The target is a DUF5675 family protein from Flavobacterium psychrophilum.

Target sequence: MENKAFLRRFLKTDYYTLGKLQLFNAGNKMIYECYTMELPYNDNQHAISCIPAGSYEVIFNISPKFGEGYLVKNVINRSSILFHTGNYPRDTHGCLLVADNYDLKNPYENSCLINSKRAMNRLLSINVKNFTLKITELC

Starting antibody Fv, numbered sequentially along each chain: VH: QVQLVQSGAEVKKPGASVKVSCKASGYTFTIYYIHWVRQAPGQGLEWMGRIIISNGDTKYAPRLQDRVTMTRDTSTSTVYMELSSLRSEDTAVYYCARSIEGSLDYWGQGTTVTVSS VL: DVVMTQSPLSLPVTLGQPASISCKSSQSLDEGYEGSLFNWFQQRPGQSPRRLIYEASKRASGVPDRFSGSGSGTDFTLKISRVEAEDVGVYYCMQHTQTPLTFGQGTRLEIK

This is the structural model for those sequences.
């Protein structure tokens, strides 16, 4: 049995996609939960789209820009898709931003994530080397 | 306070179309989805479809997709559902409902549509 | 399509007594995620539906604590610990794992 994460994308807008992530250990116990923000889906195009729904492998990774983090592998025609910190849609070019919560605004392009750095630190503190990720979209 | 207020009752003949409105208030209209659900007299609930308010994207029940159209007007915070080629079995109360995380948390008061000769 | 099957379809209850309604789905509504994509609604006579329970067990705002939901996977239950006159109406379960969203047939709760 392996570590498994589930990401349910629950809100799509022209500016962002919100989701809720749950990570389970090999014993099926939840060990992490957060909110995510991604770009809207735009045909998996580089820099302007979130990645397609589906299943991926995620590994621990150290990147020059973000330091310690998690890399989503095997995304067709994409590279460097990471879980990382950020507060606004403009902070991502297709990666998954993590947060403890979110604050929806009017106009909605000003919506933001809350405690993104704390959420990322919590994820790193779990100290897992890899997990599978299943991304689904809610109705 | 979240409210969804629908347009009034309609009487239509077979073959006509009907357009029902649903005006939202008390929340940020463009962030949520709106679904339409209908209920024939004495029957259960049937999902018709939904519209993503921010971008206008729709999904319709396969049984209805040739006859139903959902649109929104963000300037008036209003969603519209139009059903064409009406038949007697389309006689029902039509509800709009707001969706958060896929769950229908607030419902309109309903609009009775009667299709009769 | 996910089929939602309620039982019983008719539920006569004495005031002050408990009531229980079952709903079964044709496929799992959580598939490993903690949080079933499952709701209970109440429709009082002449009114629109009202959400009672979401995620199978969480009460919606303003819903009395005599209502409780339980279950996961494919089997779900709504319980009313003490039926009151205002509880008369039809109760529907719903899944939202995939489109079309589907409802159970409804359970009519009546005071006998």
């Amino acid at each position: 049995m392996e570590n498994k994460a589930f990401l349910r994308r629950f809100l799509k807008t022209d500016y962002y996609t919100l989701g809720k992530l749950q990570l389970f250990n090999a014993g099926n116990k939840m060990i992490y939960e957060c909110y995510t923000m991604e770009l809207p889906y735009n045909d998996n195009q580089h820099a302007i789209s979130c990645i397609p729904a589906g299943s991926y492998e995620v590994i621990f990774n150290i990147s020059p820009k973000f330091g310690e983090g998690y890399l989503v592998k095997n995304v067709i025609n994409r590279s460097s898709i990471l879980f990382h910190t950020g507060n606004y849609p403009r902070d991502t070019h297709g990666c998954l931003l993590v947060a403890d919560n979110y604050d929806l605004k009017n106009p909605y392009e000003n919506s933001c994530l809350i405690n993104s750095k704390r959420a990322m630190n919590r994820l790193l503190s779990i100290n897992v080397k890899n997990f599978t990720l299943k991304i689904t979209e809610l109705c | 306070q979240v409210q969804l207020v629908q347009s009034g009752a309609e009487v239509k003949k077979p073959g006509a179309s009907v357009k029902v409105s649903c005006k939202a208030s008390g929340y940020t209209f463009t962030i949520y989805y709106i679904h339409w659900v209908r209920q024939a007299p004495g029957q259960g609930l049937e999902w018709m479809g939904r519209i993503i308010i921010s971008n206008g994207d729709t999904k319709y029940a396969p049984r209805l997709q040739d006859r139903v159209t959902m649109t929104r007007d963000t300037s008036t915070s209003t969603v519209y559902m139009e059903l064409s080629s009406l038949r007697s079995e389309d006689t029902a109360v039509y509800y709009c409902a707001r969706s958060i995380e896929g769950s229908l948390d607030y419902w309109g008061q309903g609009t009775t549509v009667t299709v009769s000769s | 399509d996910v089929v939602m099957t309620q039982s019983p379809l008719s539920l006569p209850v004495t005031l002050g007594q408990p009531a229980s309604i079952s709903c079964k789905s044709s496929q799992s509504l959580d598939e490993g995620y903690e949080g079933s994509l499952f709701n209970w609604f109440q429709q009082r006579p002449g009114q629109s539906p009202r959400r009672l329970i979401y995620e199978a067990s969480k009460r919606a705002s303003g819903v009395p604590d005599r209502f409780s939901g339980s279950g996961s996977g494919t089997d779900f239950t709504l319980k009313i610990s003490r039926v009151e006159a205002e509880d008369v109406g039809v109760y529907y379960c719903m899944q939202h794992t995939q489109t079309p969203l589907t409802f159970g047939q409804g359970t009519r709760l009546e005071i006998k």

Every structure here is predicted, and every binding outcome is inferred from those predictions rather than measured.

What happens when the starting design takes heavy T28S, heavy E101Y and light E34G?

Prediction: The mutant comes out far behind. Heavy Tyr101 keeps the contact with target Phe10 and adds Leu138, but heavy Ser28 lets go of target Asn106. Light Gly34 loses a backbone hydrogen bond to target Gln22 and packing against Met30. These losses may outweigh the gain, and the start remains the running best.

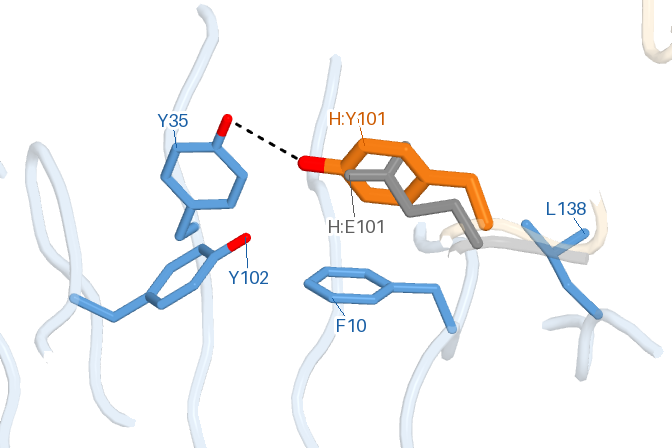
Heavy E101Y near target Phe10 and Leu138, with the old side chain gray, the new one orange and target residues blue. In every panel, a dashed line is a polar contact in that particular model; the text counts only contacts that most of the models share.

How do heavy T28E, heavy I52Y and light Y33N fare?

Prediction: The modelled interface deteriorates sharply, and the mutant cannot be placed reliably. Previously, heavy Thr28 met target Asn106, heavy Ile52 met target Lys12, and light Tyr33 lay against target Phe6, Arg8 and Gln22. No single replacement can be blamed.

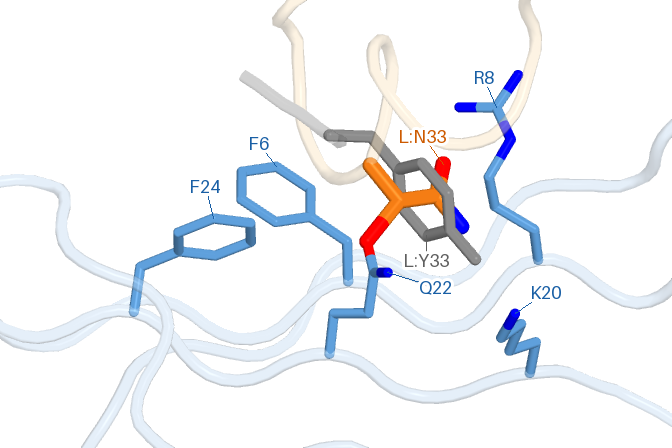
Light Y33N with target Phe6, Arg8 and Gln22.

What follows from heavy I31M, heavy S54Y and light D30Q?

Prediction: This mutant also falls far behind, with no dependable pose. Heavy Ser54 had hydrogen-bonded to the backbone of target Lys12 beside Thr13 and Tyr108, where tyrosine may be too bulky. The other replacements alter residues that touched target Leu104, Tyr108 and Arg8.

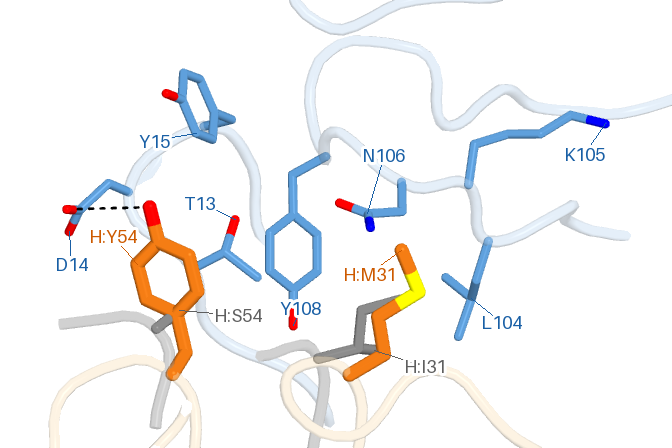
Heavy S54Y and I31M with target Thr13, Leu104 and Tyr108.

What if heavy E101Y comes with light Q98E and T99A?

Prediction: The mutant comes out ahead and becomes the running best. Heavy Tyr101 rests on target Phe10, as the glutamate did, and adds a hydrogen bond to target Tyr102. A ring with a hydroxyl plausibly suits this aromatic patch. Both light replacements reduce contact with target Cys139, and their contribution cannot be separated.

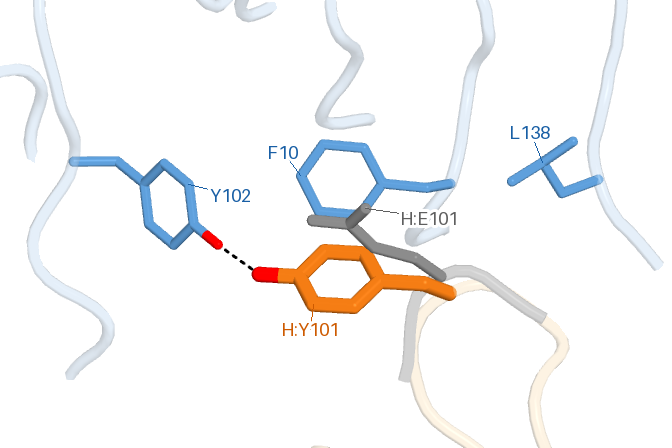
Heavy E101Y with target Phe10, Tyr102 and Leu138.

How does the running best respond to light F38L and H96F?

Prediction: The modelled interface improves, and both replacements are kept. Light Phe96 packs against Cys139, the target's last residue, whereas histidine made no lasting contact. A nonpolar ring may suit that cysteine better. Light position 38 stays off the target, though it could act indirectly. Heavy Tyr101 also switches its hydrogen bond from target Tyr102 to Arg8.

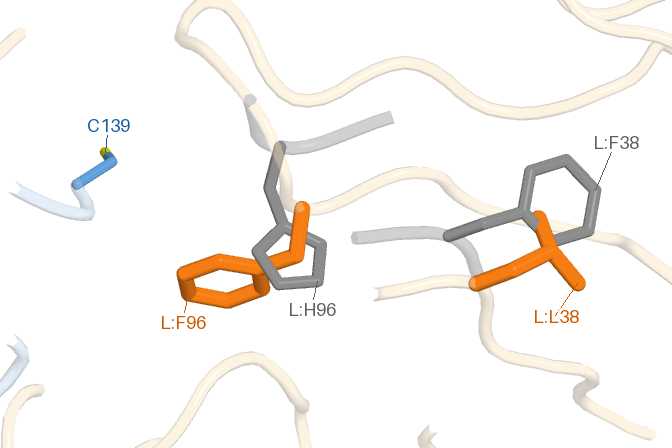
Light H96F and F38L with target Cys139.

What do heavy Y101K, heavy G102K and light L37Y do?

Prediction: They put the mutant far behind, its placement uncertain. Heavy Tyr101 had touched target Arg8, Phe10, Lys20 and Leu138, and light Leu37 had touched target Arg8 and Leu138. The new lysines may be repelled by this positively charged patch.

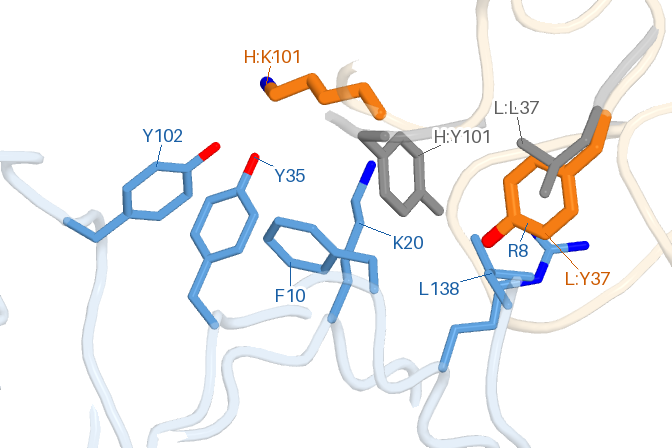
Heavy Y101K and light L37Y, laid onto the earlier pose, with target Arg8, Phe10 and Lys20.

Where do heavy I31V, heavy Y101E and light Y33I leave the design?

Prediction: It comes out about level, so the running best stands. Heavy Glu101 keeps target Phe10 and trades Arg8, Lys20 and Leu138 for hydrogen bonds to target Tyr35 and Tyr102. Heavy Val31 adds packing with target Leu11 and Tyr108, while light Ile33 retains only target Arg8. Gains and losses may cancel.

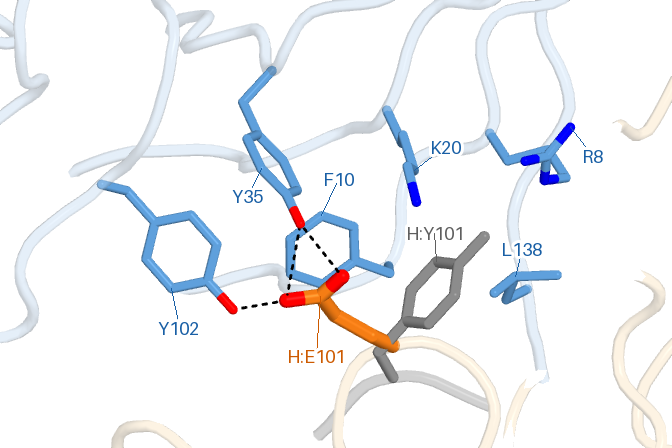
Heavy Y101E with target Phe10, Tyr35 and Tyr102.

What is the effect of heavy T30A, I31H and Y101H?

Prediction: The modelled interface holds roughly steady, and none is kept. Heavy Ala30 still meets target Tyr108, and heavy His31 gains a hydrogen bond to the backbone of target Lys105. Heavy His101 stays on target Phe10 but bonds to Tyr102 instead of Arg8, suggesting that another polar ring is tolerated in this combination.

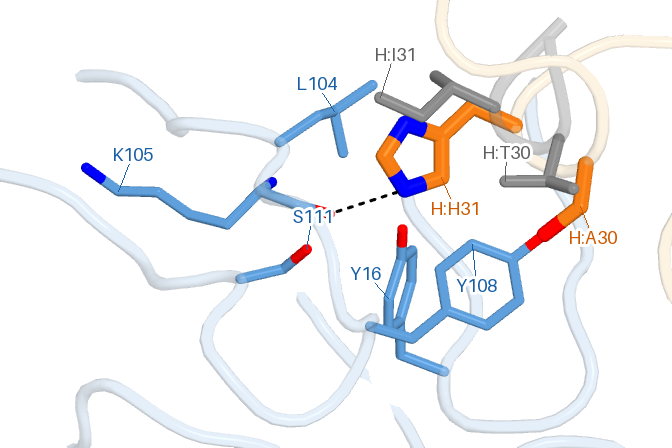
Heavy I31H and T30A with target Leu104, Lys105 and Tyr108.

How does a mutant with light D30T, G32K and G35Y compare?

Prediction: It lands far behind. Light Tyr35 keeps glycine's backbone hydrogen bond to target Arg8 and adds packing against Arg8 and Gln22. However, light Tyr33 loses target Arg8, and heavy Thr28 and Ser54 lose target Asn106 and Tyr108, respectively. Replacing the glycines may reshape the loop and shift the antibody.

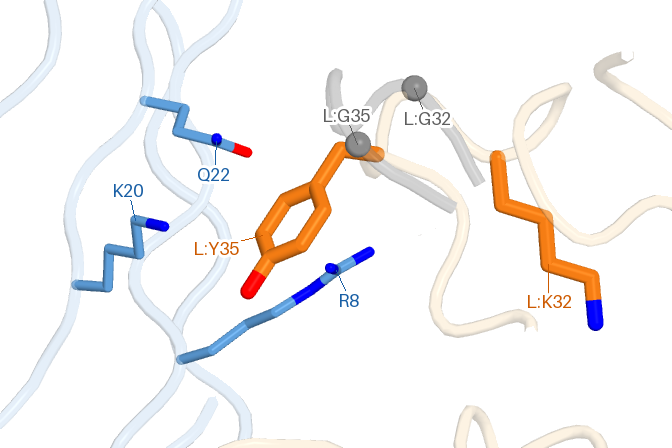
Light G35Y and G32K, the old binder laid onto the new pose, with target Arg8, Lys20 and Gln22.

What comes of heavy Y33P with light Y33H and L37K?

Prediction: The modelled interface deteriorates greatly, and no trustworthy pose emerges. Heavy Tyr33 had lain against target Leu11 and Cys139 and hydrogen-bonded to the Lys12 backbone, which proline is unlikely to reproduce. Light Lys37 may also bring a like charge to target Arg8, where leucine had packed.

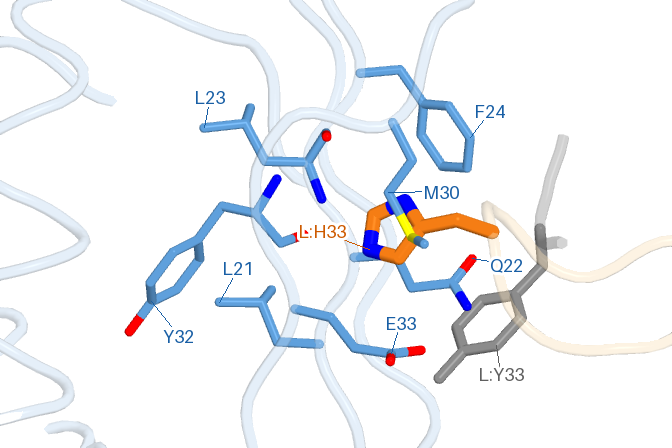
Light Y33H, laid onto the earlier pose, with target Gln22, Phe24 and Met30.

What about heavy R50F, heavy G102V and light F96Y?

Prediction: The mutant trails by a wide margin. Heavy Phe50 touches target Cys139 as arginine did, but light Tyr96 leaves that cysteine and only grazes target Leu138. Beside the new valine, heavy Tyr101 loses its hydrogen bond to target Arg8. Either loss could matter.

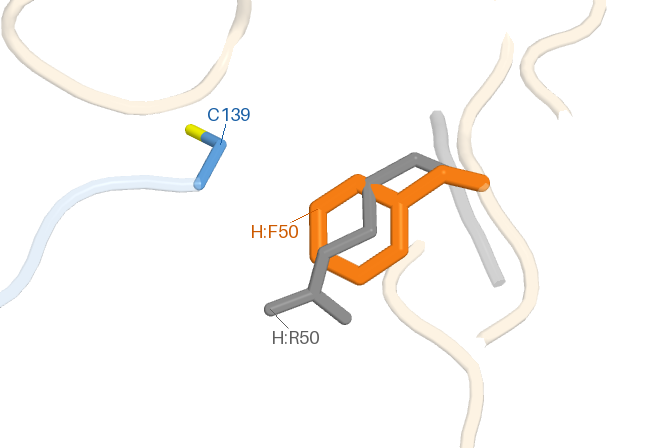
Heavy R50F with target Cys139.

How do heavy S99T, heavy I100V and light L29W affect the design?

Prediction: The mutant comes out ahead and is the new running best. The new heavy residues only brush target Phe10, and light Trp29 makes no stable contact, so the benefit is probably indirect. Heavy Tyr32, Tyr33 and His35 gain packing with target Leu11, Phe10 and Cys139, respectively, although some contacts with target Lys12, Tyr108 and Phe6 disappear.

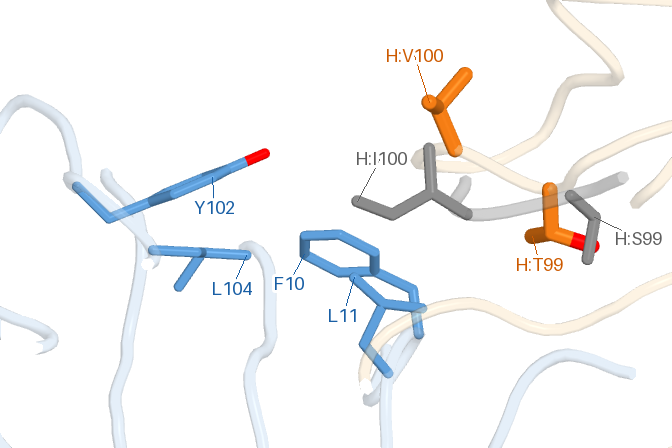
Heavy I100V and S99T with target Phe10 and Leu11.

What results from heavy Y101E with light E34P and T97D?

Prediction: The modelled interface deteriorates. Heavy Glu101 forms a salt bridge with target Lys20, and light Asp97 forms one with target Arg8. Yet the tyrosine's contacts with target Arg8 and Leu138 vanish, and light Pro34 exchanges target Met30 for Phe24 and Asn28. The added charge pairs apparently do not compensate.

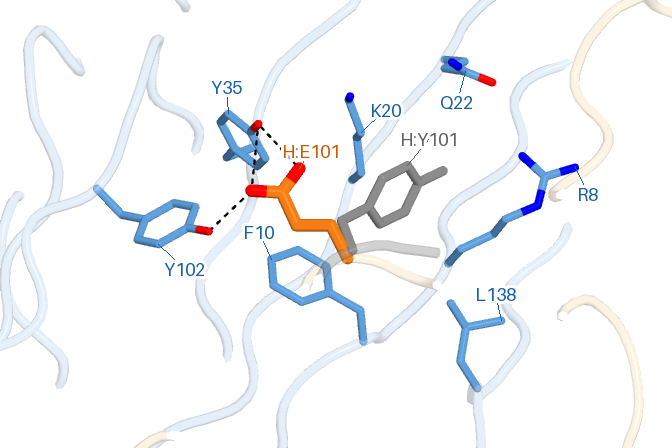
Heavy Y101E with target Arg8, Phe10 and Lys20.

Where does a mutant carrying heavy R50W, light D30E and light G35Y stand?

Prediction: It is far behind the running best. Heavy Trp50 adds a hydrogen bond to the backbone of target Cys139, but heavy Tyr33 and His35 lose that residue, perhaps through crowding. Light Glu30 swaps target Phe6 for a salt bridge with Lys134, and light Tyr35 meets target Met30 instead of Arg8.

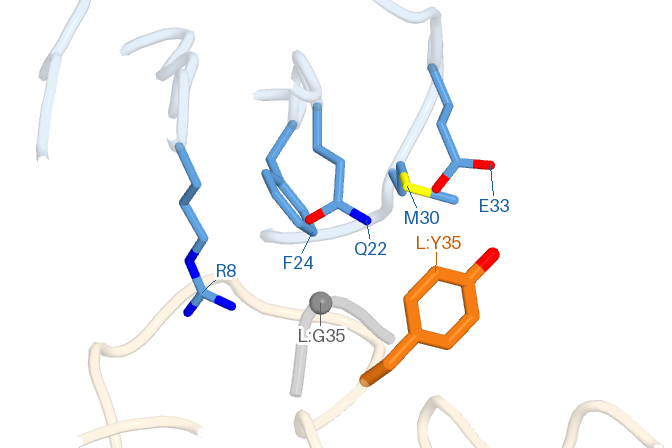
Light G35Y with target Arg8 and Met30.

What happens with heavy Y101S, light W29L and light E34A?

Prediction: A large deterioration of the modelled interface follows. Heavy Ser101 keeps only target Phe10, presumably being too short to span the patch. Light Ala34 gives up target Met30 for a backbone hydrogen bond to Gln22. Light position 29 has no lasting contact either way, so contacts do not reveal its role.

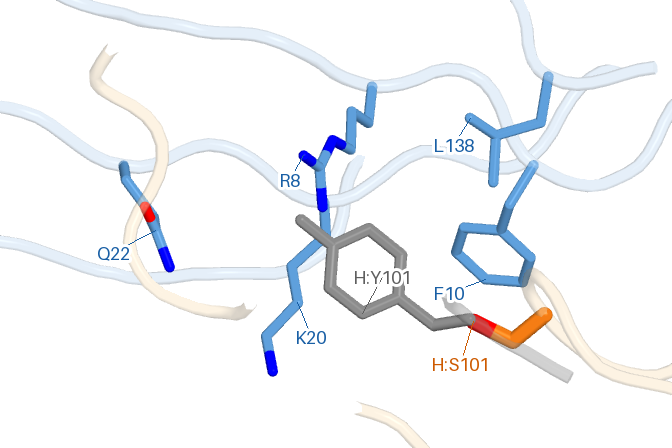
Heavy Y101S with target Arg8, Phe10, Lys20 and Leu138.

How do light E55Y and A99V fare?

Prediction: The mutant comes out far behind. Light Val99 meets target Cys139 as alanine did, but light Tyr55 loses the glutamate's salt bridge with target Lys20. That bridge may be worth more than relief from the like charge of target Glu33, though heavy contacts with target Phe10, Leu11 and Asn106 also go.

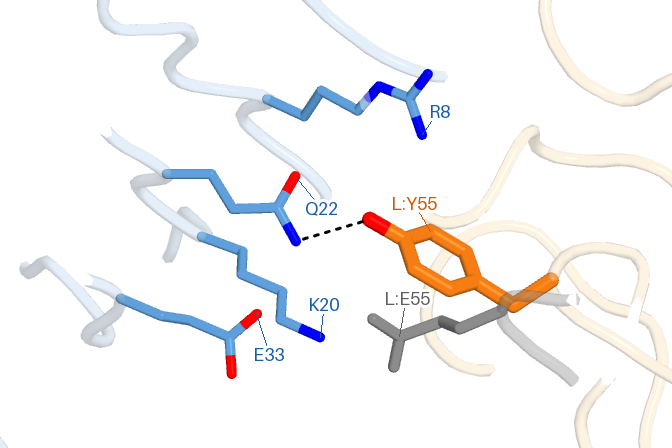
Light E55Y with target Lys20 and Glu33.

The overall best carries heavy S99T, I100V and E101Y with light L29W, F38L, H96F, Q98E and T99A. It comes out far ahead of the start in the prediction, with a confidently modelled interface.

Final design: VH: QVQLVQSGAEVKKPGASVKVSCKASGYTFTIYYIHWVRQAPGQGLEWMGRIIISNGDTKYAPRLQDRVTMTRDTSTSTVYMELSSLRSEDTAVYYCARTVYGSLDYWGQGTTVTVSS VL: DVVMTQSPLSLPVTLGQPASISCKSSQSWDEGYEGSLLNWFQQRPGQSPRRLIYEASKRASGVPDRFSGSGSGTDFTLKISRVEAEDVGVYYCMQFTEAPLTFGQGTRLEIK

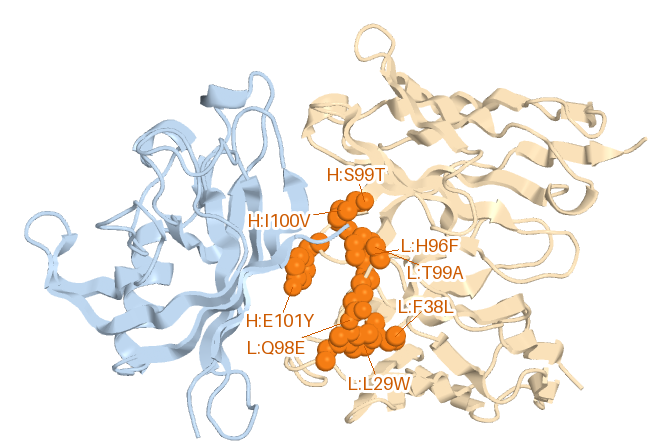
The final complex, with the target pale blue, the binder pale orange and side chains that differ from the start as orange spheres.

Because replacements came in groups, preferences at single positions are inferences. The predictions favor tyrosine at heavy 101, spanning target Arg8, Phe10, Lys20 and Leu138, although histidine and glutamate each held level in one combination. They favor enclosing target Leu138 and Cys139 with heavy Tyr33, His35, Trp47 and Arg50 and the nonpolar light Leu37, Phe96 and Ala99. Around this core, they favor a small hydrogen-bonding residue at heavy 54 for the target Lys12 backbone, glycine at light 35, and glutamates at light 31, 34 and 55 facing target Arg8, Met30 and Lys20, respectively.

The predictions disfavor combinations that put lysine near target Arg8 and Lys20, bulky rings at heavy 50, heavy 54 or light 35, proline at heavy 33, or serine at heavy 101. Extra salt bridges bring no assured advantage in the models when packing around target Phe10, Leu11 and Cys139 is lost.